# Mapping a nanobody's interface with an ABM domain

The target is an ABM domain-containing protein from Sphingomonadales.

Target sequence: MQNLVFVRFFPKEGAFDRVKAILETMVENTRTEPGCLVYDLYEVKDPEGNGGVLGLVEQYRDDAALLAHREYQYYKDYRATIMDYLRAPIEVNLLNPIDVR

Starting nanobody, numbered sequentially along the chain: QVQLQESGGGLVQAGGSLRLSCAASGRGYRFKFMGWYRQAPGKERELVATIFSDGSTDYADSVRGRFTIARDNAKNTVYLQMNSLNPEDTAVYYCNANYLNLGTGGVKNYWGQGTQVTVSS

Modelled complex:
């Protein structure tokens, strides 16, 4: 339970739904992976309720499962493709548990 | 592979209209979204309009209400109807599409070569 990942995407002006469409395909693909426990897509909002940012919460069985996820052709394609629609690099946060259930 | 063929650009007077077309070809792929970018001299390429596989559409604020995007699914062709054109709409317009590769499950972007739209005052 040490492979929780939180990812944020920052779409260019007008590209929110393009980025969402690409990530919805990744949700479908990634949930078929035997090592994937969680792969959930969110809109991320600030405290004022402003959106425009996409987020993924991901969890994998172990480090090997996370590495396997990155070897699929659909992963490589999505990483190359989605960059056309982003105004900033993809933010990847690896979360080590401190006090979780 | 998916190939995109643009047409319909040209010279038009301010207040006029043009209709751009983008025909897509290729087998083994499924449409996710298609649309148009434009790039004016000395400016960054900007997103103009998008149509998604579910039929929903998005527009840049600068063209909302003047431009309409639509798709003919039978011809795999997207149209951009541009009304009330002004000189600030002068740009090279690029068709862009995102297709799902049915063999790999991956998505890829495709770009046309661009078509010039010039609006004279």
């Amino acid at each position: 339970m040490q492979n929780l990942v939180f990812v944020r995407f920052f779409p260019k002006e007008g590209a929110f739904d393009r980025v969402k469409a690409i990530l919805e395909t990744m949700v479908e693909n990634t949930r078929t992976e035997p090592g994937c426990l969680v792969y959930d897509l969110y809109e991320v909002k600030d405290p004022e309720g402003n959106g425009g940012v996409l987020g993924l919460v991901e969890q994998y069985r172990d480090d090997a499962a996370l590495l396997a996820h990155r070897e699929y052709q659909y992963y490589k394609d999505y990483r190359a493709t989605i960059m056309d629609y982003l105004r900033a690099p993809i933010e990847v946060n690896l979360l080590n548990p401190i006090d979780v259930r | 592979q998916v190939q995109l063929q643009e047409s319909g650009g040209g010279l038009v007077q301010a207040g006029g209209s043009l209709r751009l077309s983008c025909a897509a070809s290729g087998r083994g792929y499924r449409f996710k979204f298609m649309g148009w970018y434009r790039q004016a001299p000395g400016k960054e390429r900007e997103l103009v309009a998008t149509i998604f596989s579910d039929g929903s559409t998005d527009y840049a604020d600068s063209v909302r209400g003047r431009f309409t995007i639509a798709r003919d699914n039978a011809k795999n062709t997207v149209y951009l109807q541009m009304n009330s054109l002004n000189p600030e709409d002068t740009a090279v317009y690029y068709c862009n599409a995102n297709y799902l590769n049915l063999g790999t499950g991956g998505v890829k972007n495709y770009w046309g070569q661009g078509t010039q739209v010039t609006v004279s005052s």

Every structure and effect described here is a computational prediction, and none has been checked in the lab.

## Facing the target's helices

The first mutant, N98P in the nanobody's CDR3, is predicted to weaken binding sharply. N98 only grazes target I22 and T81, yet with proline there the complex has no reliable pose. Proline restricts the backbone and removes an amide hydrogen, so the damage may be to the loop's shape.

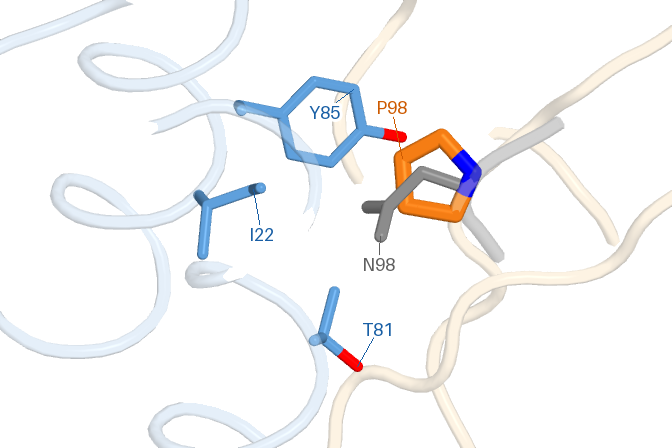
N98P beside target I22, T81 and Y85, with the old side chain in gray, the new one in orange and target residues in blue. The close-ups each come from a single predicted structure, whose polar contacts are dashed; the text counts only contacts that most of the models share.

With T50W in CDR2, predicted affinity falls steeply. T50 both hydrogen-bonds to target R18 and rests against it, while the tryptophan mutant finds no convincing fit. A large indole probably cannot be accommodated where the small threonine sits.

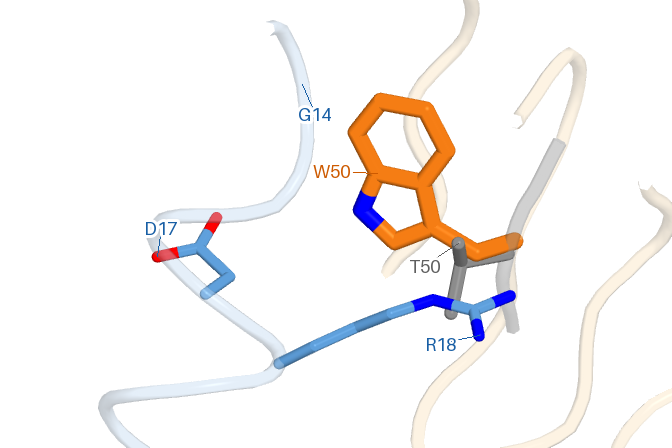
T50W laid onto the template's pose, with target G14, D17 and R18.

N98V is predicted to be beneficial. Where asparagine hardly reached the target, valine packs against target T81 and Y85, suggesting that this spot suits a compact nonpolar group. Hydrogen bonds also appear from binder Y37 to target R18 and from binder W111 to target D84, although binder V107 and N109 each give up a contact. This mutant becomes the template, the design that later swaps are made on and compared with.

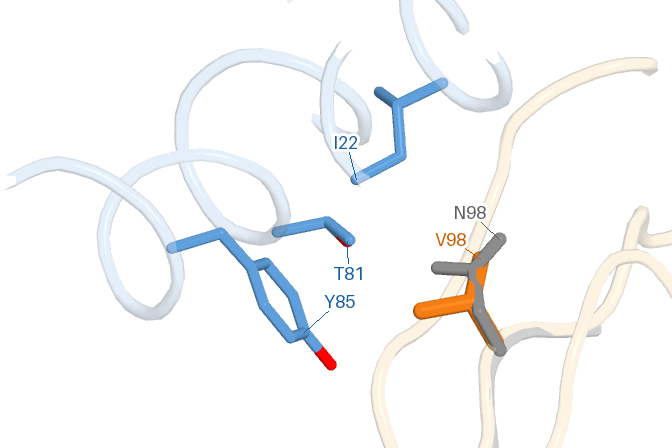
N98V with target I22, T81 and Y85.

F33L, in CDR1, is predicted to be strongly deleterious. The phenylalanine touches target R18, A21, I22 and Y85, spanning two helices, and with leucine no dependable pose emerges. Leucine is also hydrophobic, but it likely lacks the broad, flat surface needed to cover that patch.

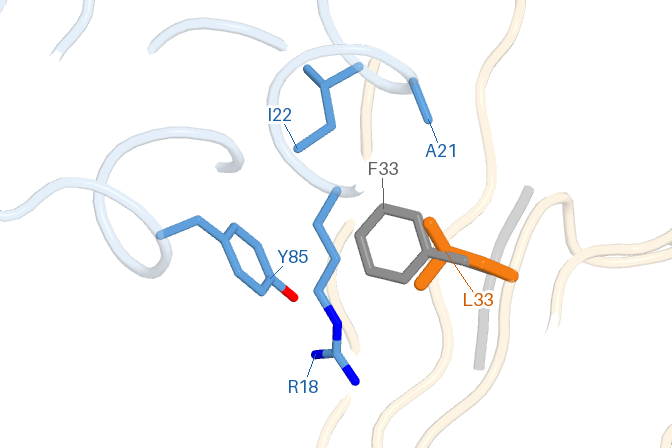
F33L overlaid on the template's pose, with target R18, A21, I22 and Y85.

Predicted affinity also drops sharply with F33Y. The ring stays and only a hydroxyl is added, yet the modelled complex again fails to settle. The patch may have neither room nor a partner for that polar group. Together, the two swaps point to a close match for phenylalanine.

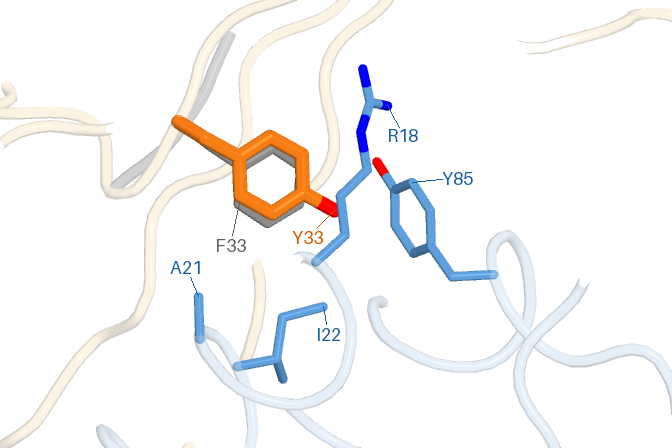
F33Y placed on the template's pose, with target R18, A21, I22 and Y85.

Back in CDR3, V107Y is predicted to weaken binding severely. V107 nestles against target T25, Y78 and T81, and its backbone hydrogen-bonds to T81. Tyrosine leaves the binding mode uncertain, plausibly because it is too large for the space between the helices.

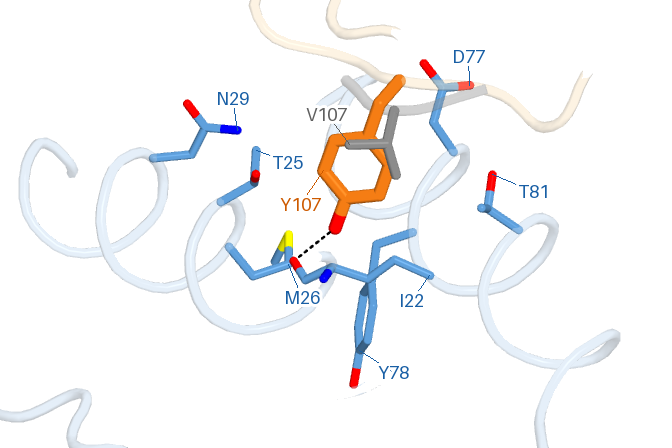
V107Y among target I22, T25, M26, N29, D77, Y78 and T81.

## CDR3 and target R18

Predicted affinity rises with N96D. At the base of CDR3, N96 hydrogen-bonds to target R18 and Y85 and packs against the latter. Aspartate keeps the bond to Y85 and forms a salt bridge with R18, so the gain likely comes from offering the arginine an opposite charge at almost the same size. Nearby, binder Y37 lets go of R18 while binder L47 moves against it. The template now carries N96D/N98V.

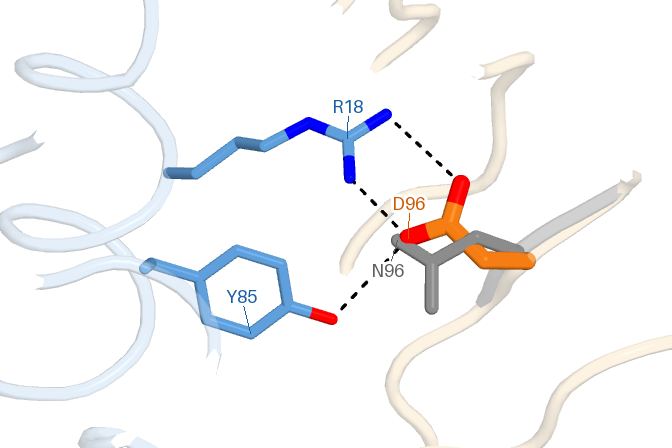
N96D with target R18 and Y85.

D96W is predicted to be highly deleterious. It removes the carboxylate that engages target R18 and Y85, and no credible pose remains. Lost charge and added bulk may both contribute.

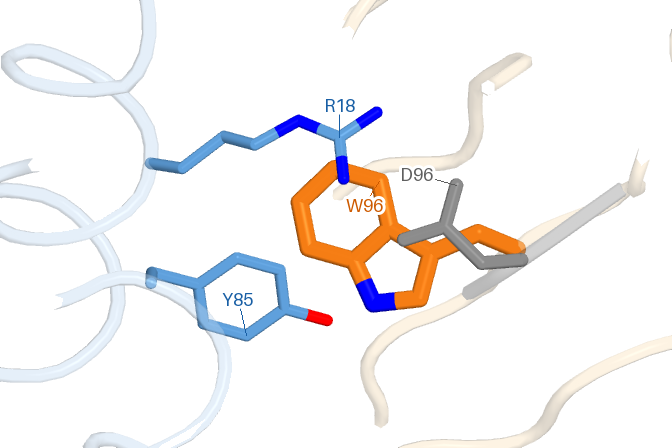
D96W superimposed on the template's pose, with target R18 and Y85.

Y99M is predicted to be neutral. Neither side chain at this CDR3 position makes a lasting contact with the target, which may explain the tolerance. A few contacts elsewhere drop out, including the bond from binder W111 to target D84, without a clear overall cost. The template keeps Y99.

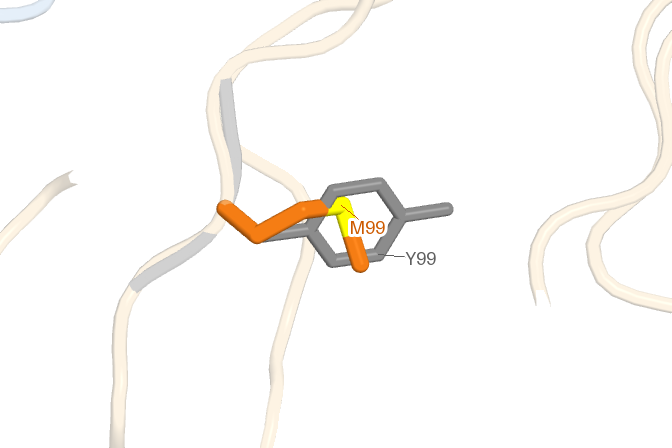
Y99M, with no target residue near enough to be drawn.

## Around target T25 and along CDR3

K32V, in CDR1, is predicted to strengthen binding. In the template, lysine packs against target T25 alone, while valine meets both A21 and T25. These small residues probably suit a short hydrophobic partner better than a long, charged one.

The surroundings shift too. Binder R30 gains a salt bridge to target E28, binder L100 reaches T25, and binder N109 hydrogen-bonds to target Y85. In exchange, binder D96 loses its bond to Y85 and binder L47 leaves target G14 and A15. The template becomes K32V/N96D/N98V.

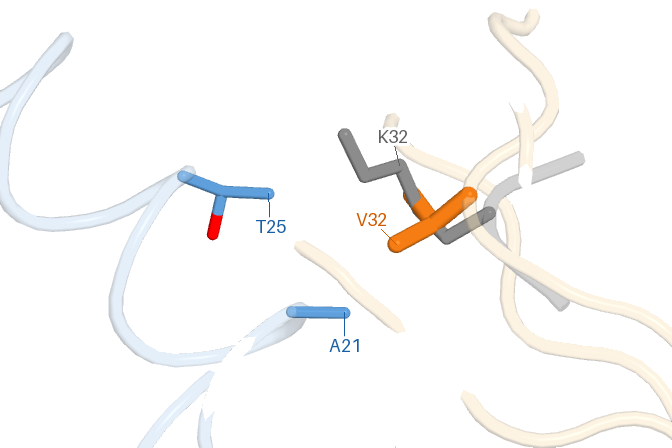
K32V with target A21 and T25.

With V107L, predicted affinity decreases. Leucine preserves valine's contacts with target T25, Y78 and T81 and even adds I22, but binder L100 loses its hold on T25. The larger side chain may nudge the loop out of place, a reminder that touching more residues need not mean a better fit.

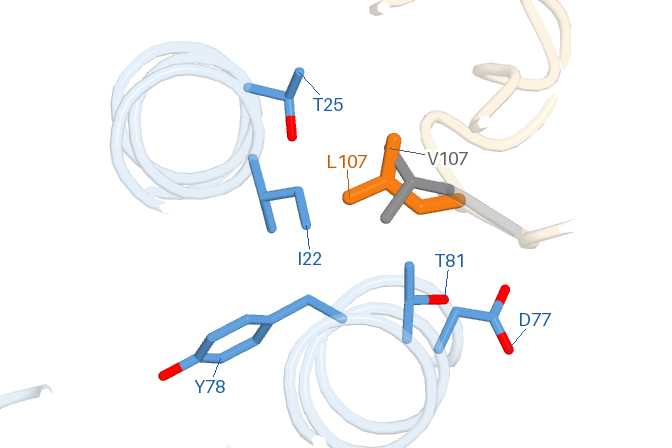
V107L among target I22, T25, D77, Y78 and T81.

D96E leaves predicted affinity about the same. Glutamate retains the salt bridge to target R18 and also hydrogen-bonds to and packs against target Y85, with no clear net gain. Considering asparagine and tryptophan as well, the position seems to favor negative charge and to accept either acid. D96 stays.

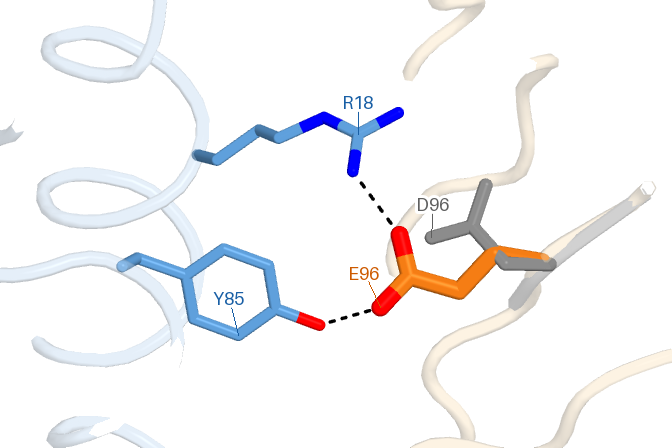
D96E with target R18 and Y85.

K108S is predicted to have little effect. This CDR3 lysine only brushes target D77 and T81, and serine just skims T81, while binder N109 picks up a hydrogen bond to the T81 backbone. Despite the nearby acid, the lysine's charge appears to contribute little. The swap is not carried forward.

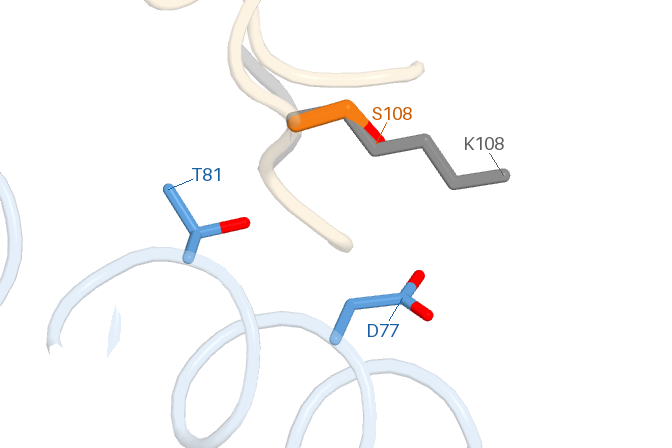
K108S with target D77 and T81.

Predicted affinity holds roughly steady with L100F. Leucine and phenylalanine both lean on target T25, and the ring finds no additional partner. This CDR3 position seems able to take either hydrophobic shape, and the template keeps leucine.

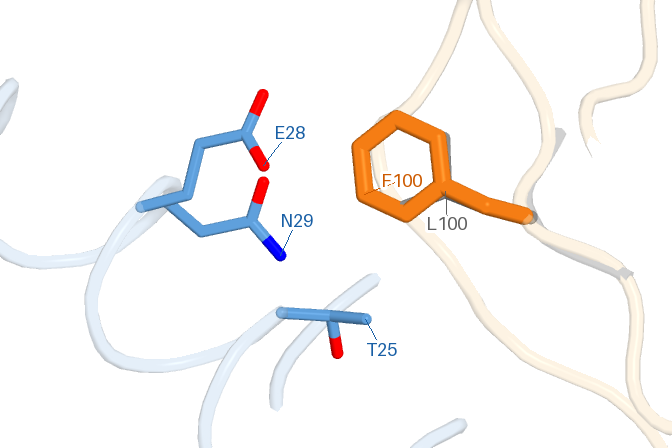
L100F with target T25, E28 and N29.

## Across the three CDRs

F52L, in CDR2, is predicted to weaken binding. F52 lies across target D17, R18 and A21, whereas leucine reaches only D17. Binder F33 also shifts toward D17 and loses target A21, I22 and Y85. The ring at 52 therefore seems both to cover the helix and to help keep F33 seated.

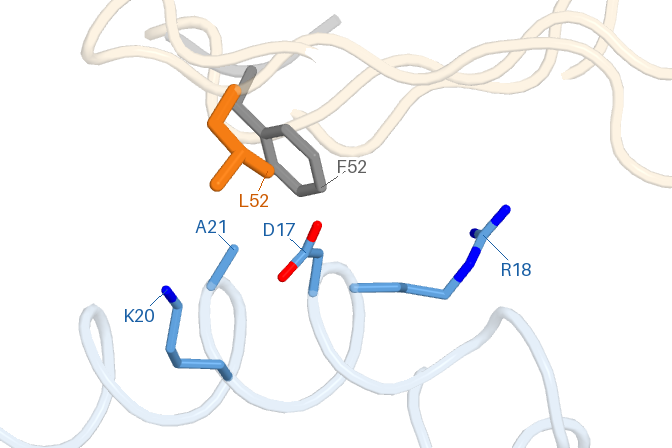
F52L with target D17, R18, K20 and A21.

V107Y, now made on the K32V/N96D/N98V template, again causes a large fall in predicted affinity. This time there is a pose to inspect. Tyrosine still touches target Y78 and T81, but it trades T25 for I22, and its backbone hydrogen bond moves from T81 to target D77. As with leucine, extra bulk appears to disturb the way CDR3 sits.

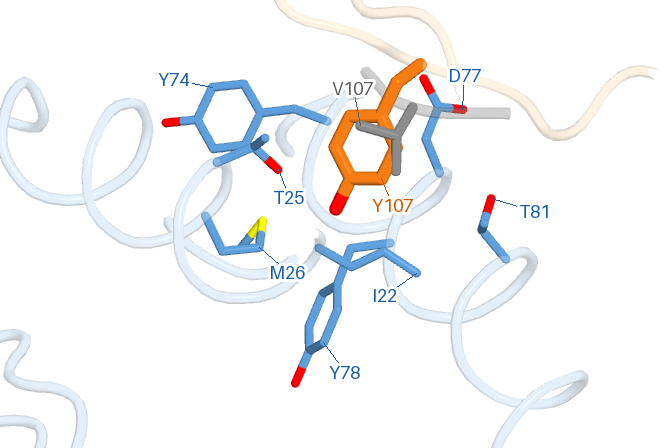
V107Y among target I22, T25, M26, Y74, D77, Y78 and T81.

R30K, in CDR1, is predicted to be neutral. Arginine forms a salt bridge with target E28, while lysine makes no persistent contact, and binder L100 slips off target T25. The bridge is apparently dispensable, perhaps because it competes with water at the rim of the interface. R30 is retained.

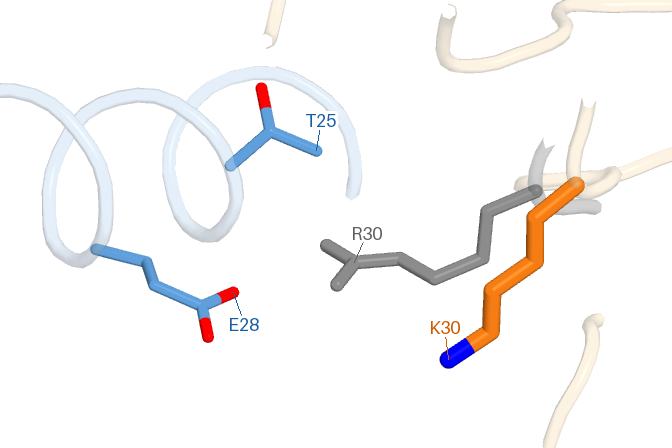
R30K with target T25 and E28.

## The complex as a whole

The best design carries K32V/N96D/N98V. Its predicted affinity is far higher than that of the starting nanobody, and its interface is modelled with confidence.

Final sequence: QVQLQESGGGLVQAGGSLRLSCAASGRGYRFVFMGWYRQAPGKERELVATIFSDGSTDYADSVRGRFTIARDNAKNTVYLQMNSLNPEDTAVYYCDAVYLNLGTGGVKNYWGQGTQVTVSS

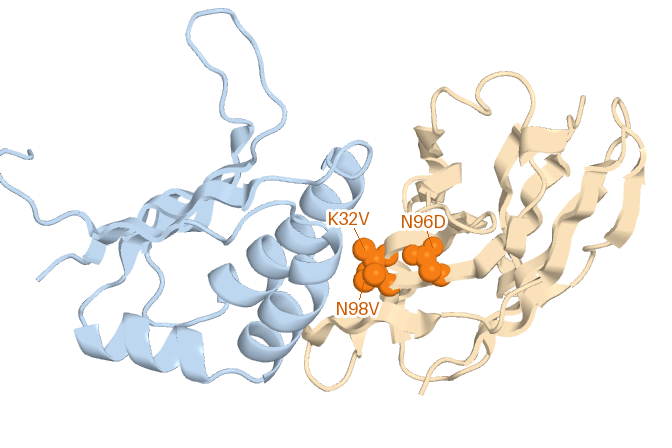
The final complex, with the target in pale blue, the binder in pale orange and the side chains that differ from the start as orange spheres.

## What this target wants from a binder

The predictions favor a binder that surrounds target R18 with complementary groups: an acid at 96, either aspartate or glutamate, a small hydrogen-bonding threonine at 50, and phenylalanines at 33 and 52. F33 also covers target A21, I22 and Y85, and it tolerates neither leucine nor tyrosine.

Along the helices, they favor compact hydrophobic side chains. Valine suits binder position 32 against target A21 and T25, position 98 near T81 and Y85, and position 107 among T25, Y78 and T81. Binder N109 adds hydrogen bonds to target D84 and Y85, and the G105 backbone bonds to target N29, though neither position was varied.

Binder positions 30, 99, 100 and 108 look more forgiving, each on the evidence of one swap. The changes the predictions argue against are proline at 98, tryptophan at 50 or 96, leucine in place of either key phenylalanine, an added hydroxyl at 33, and side chains bulkier than valine at 107.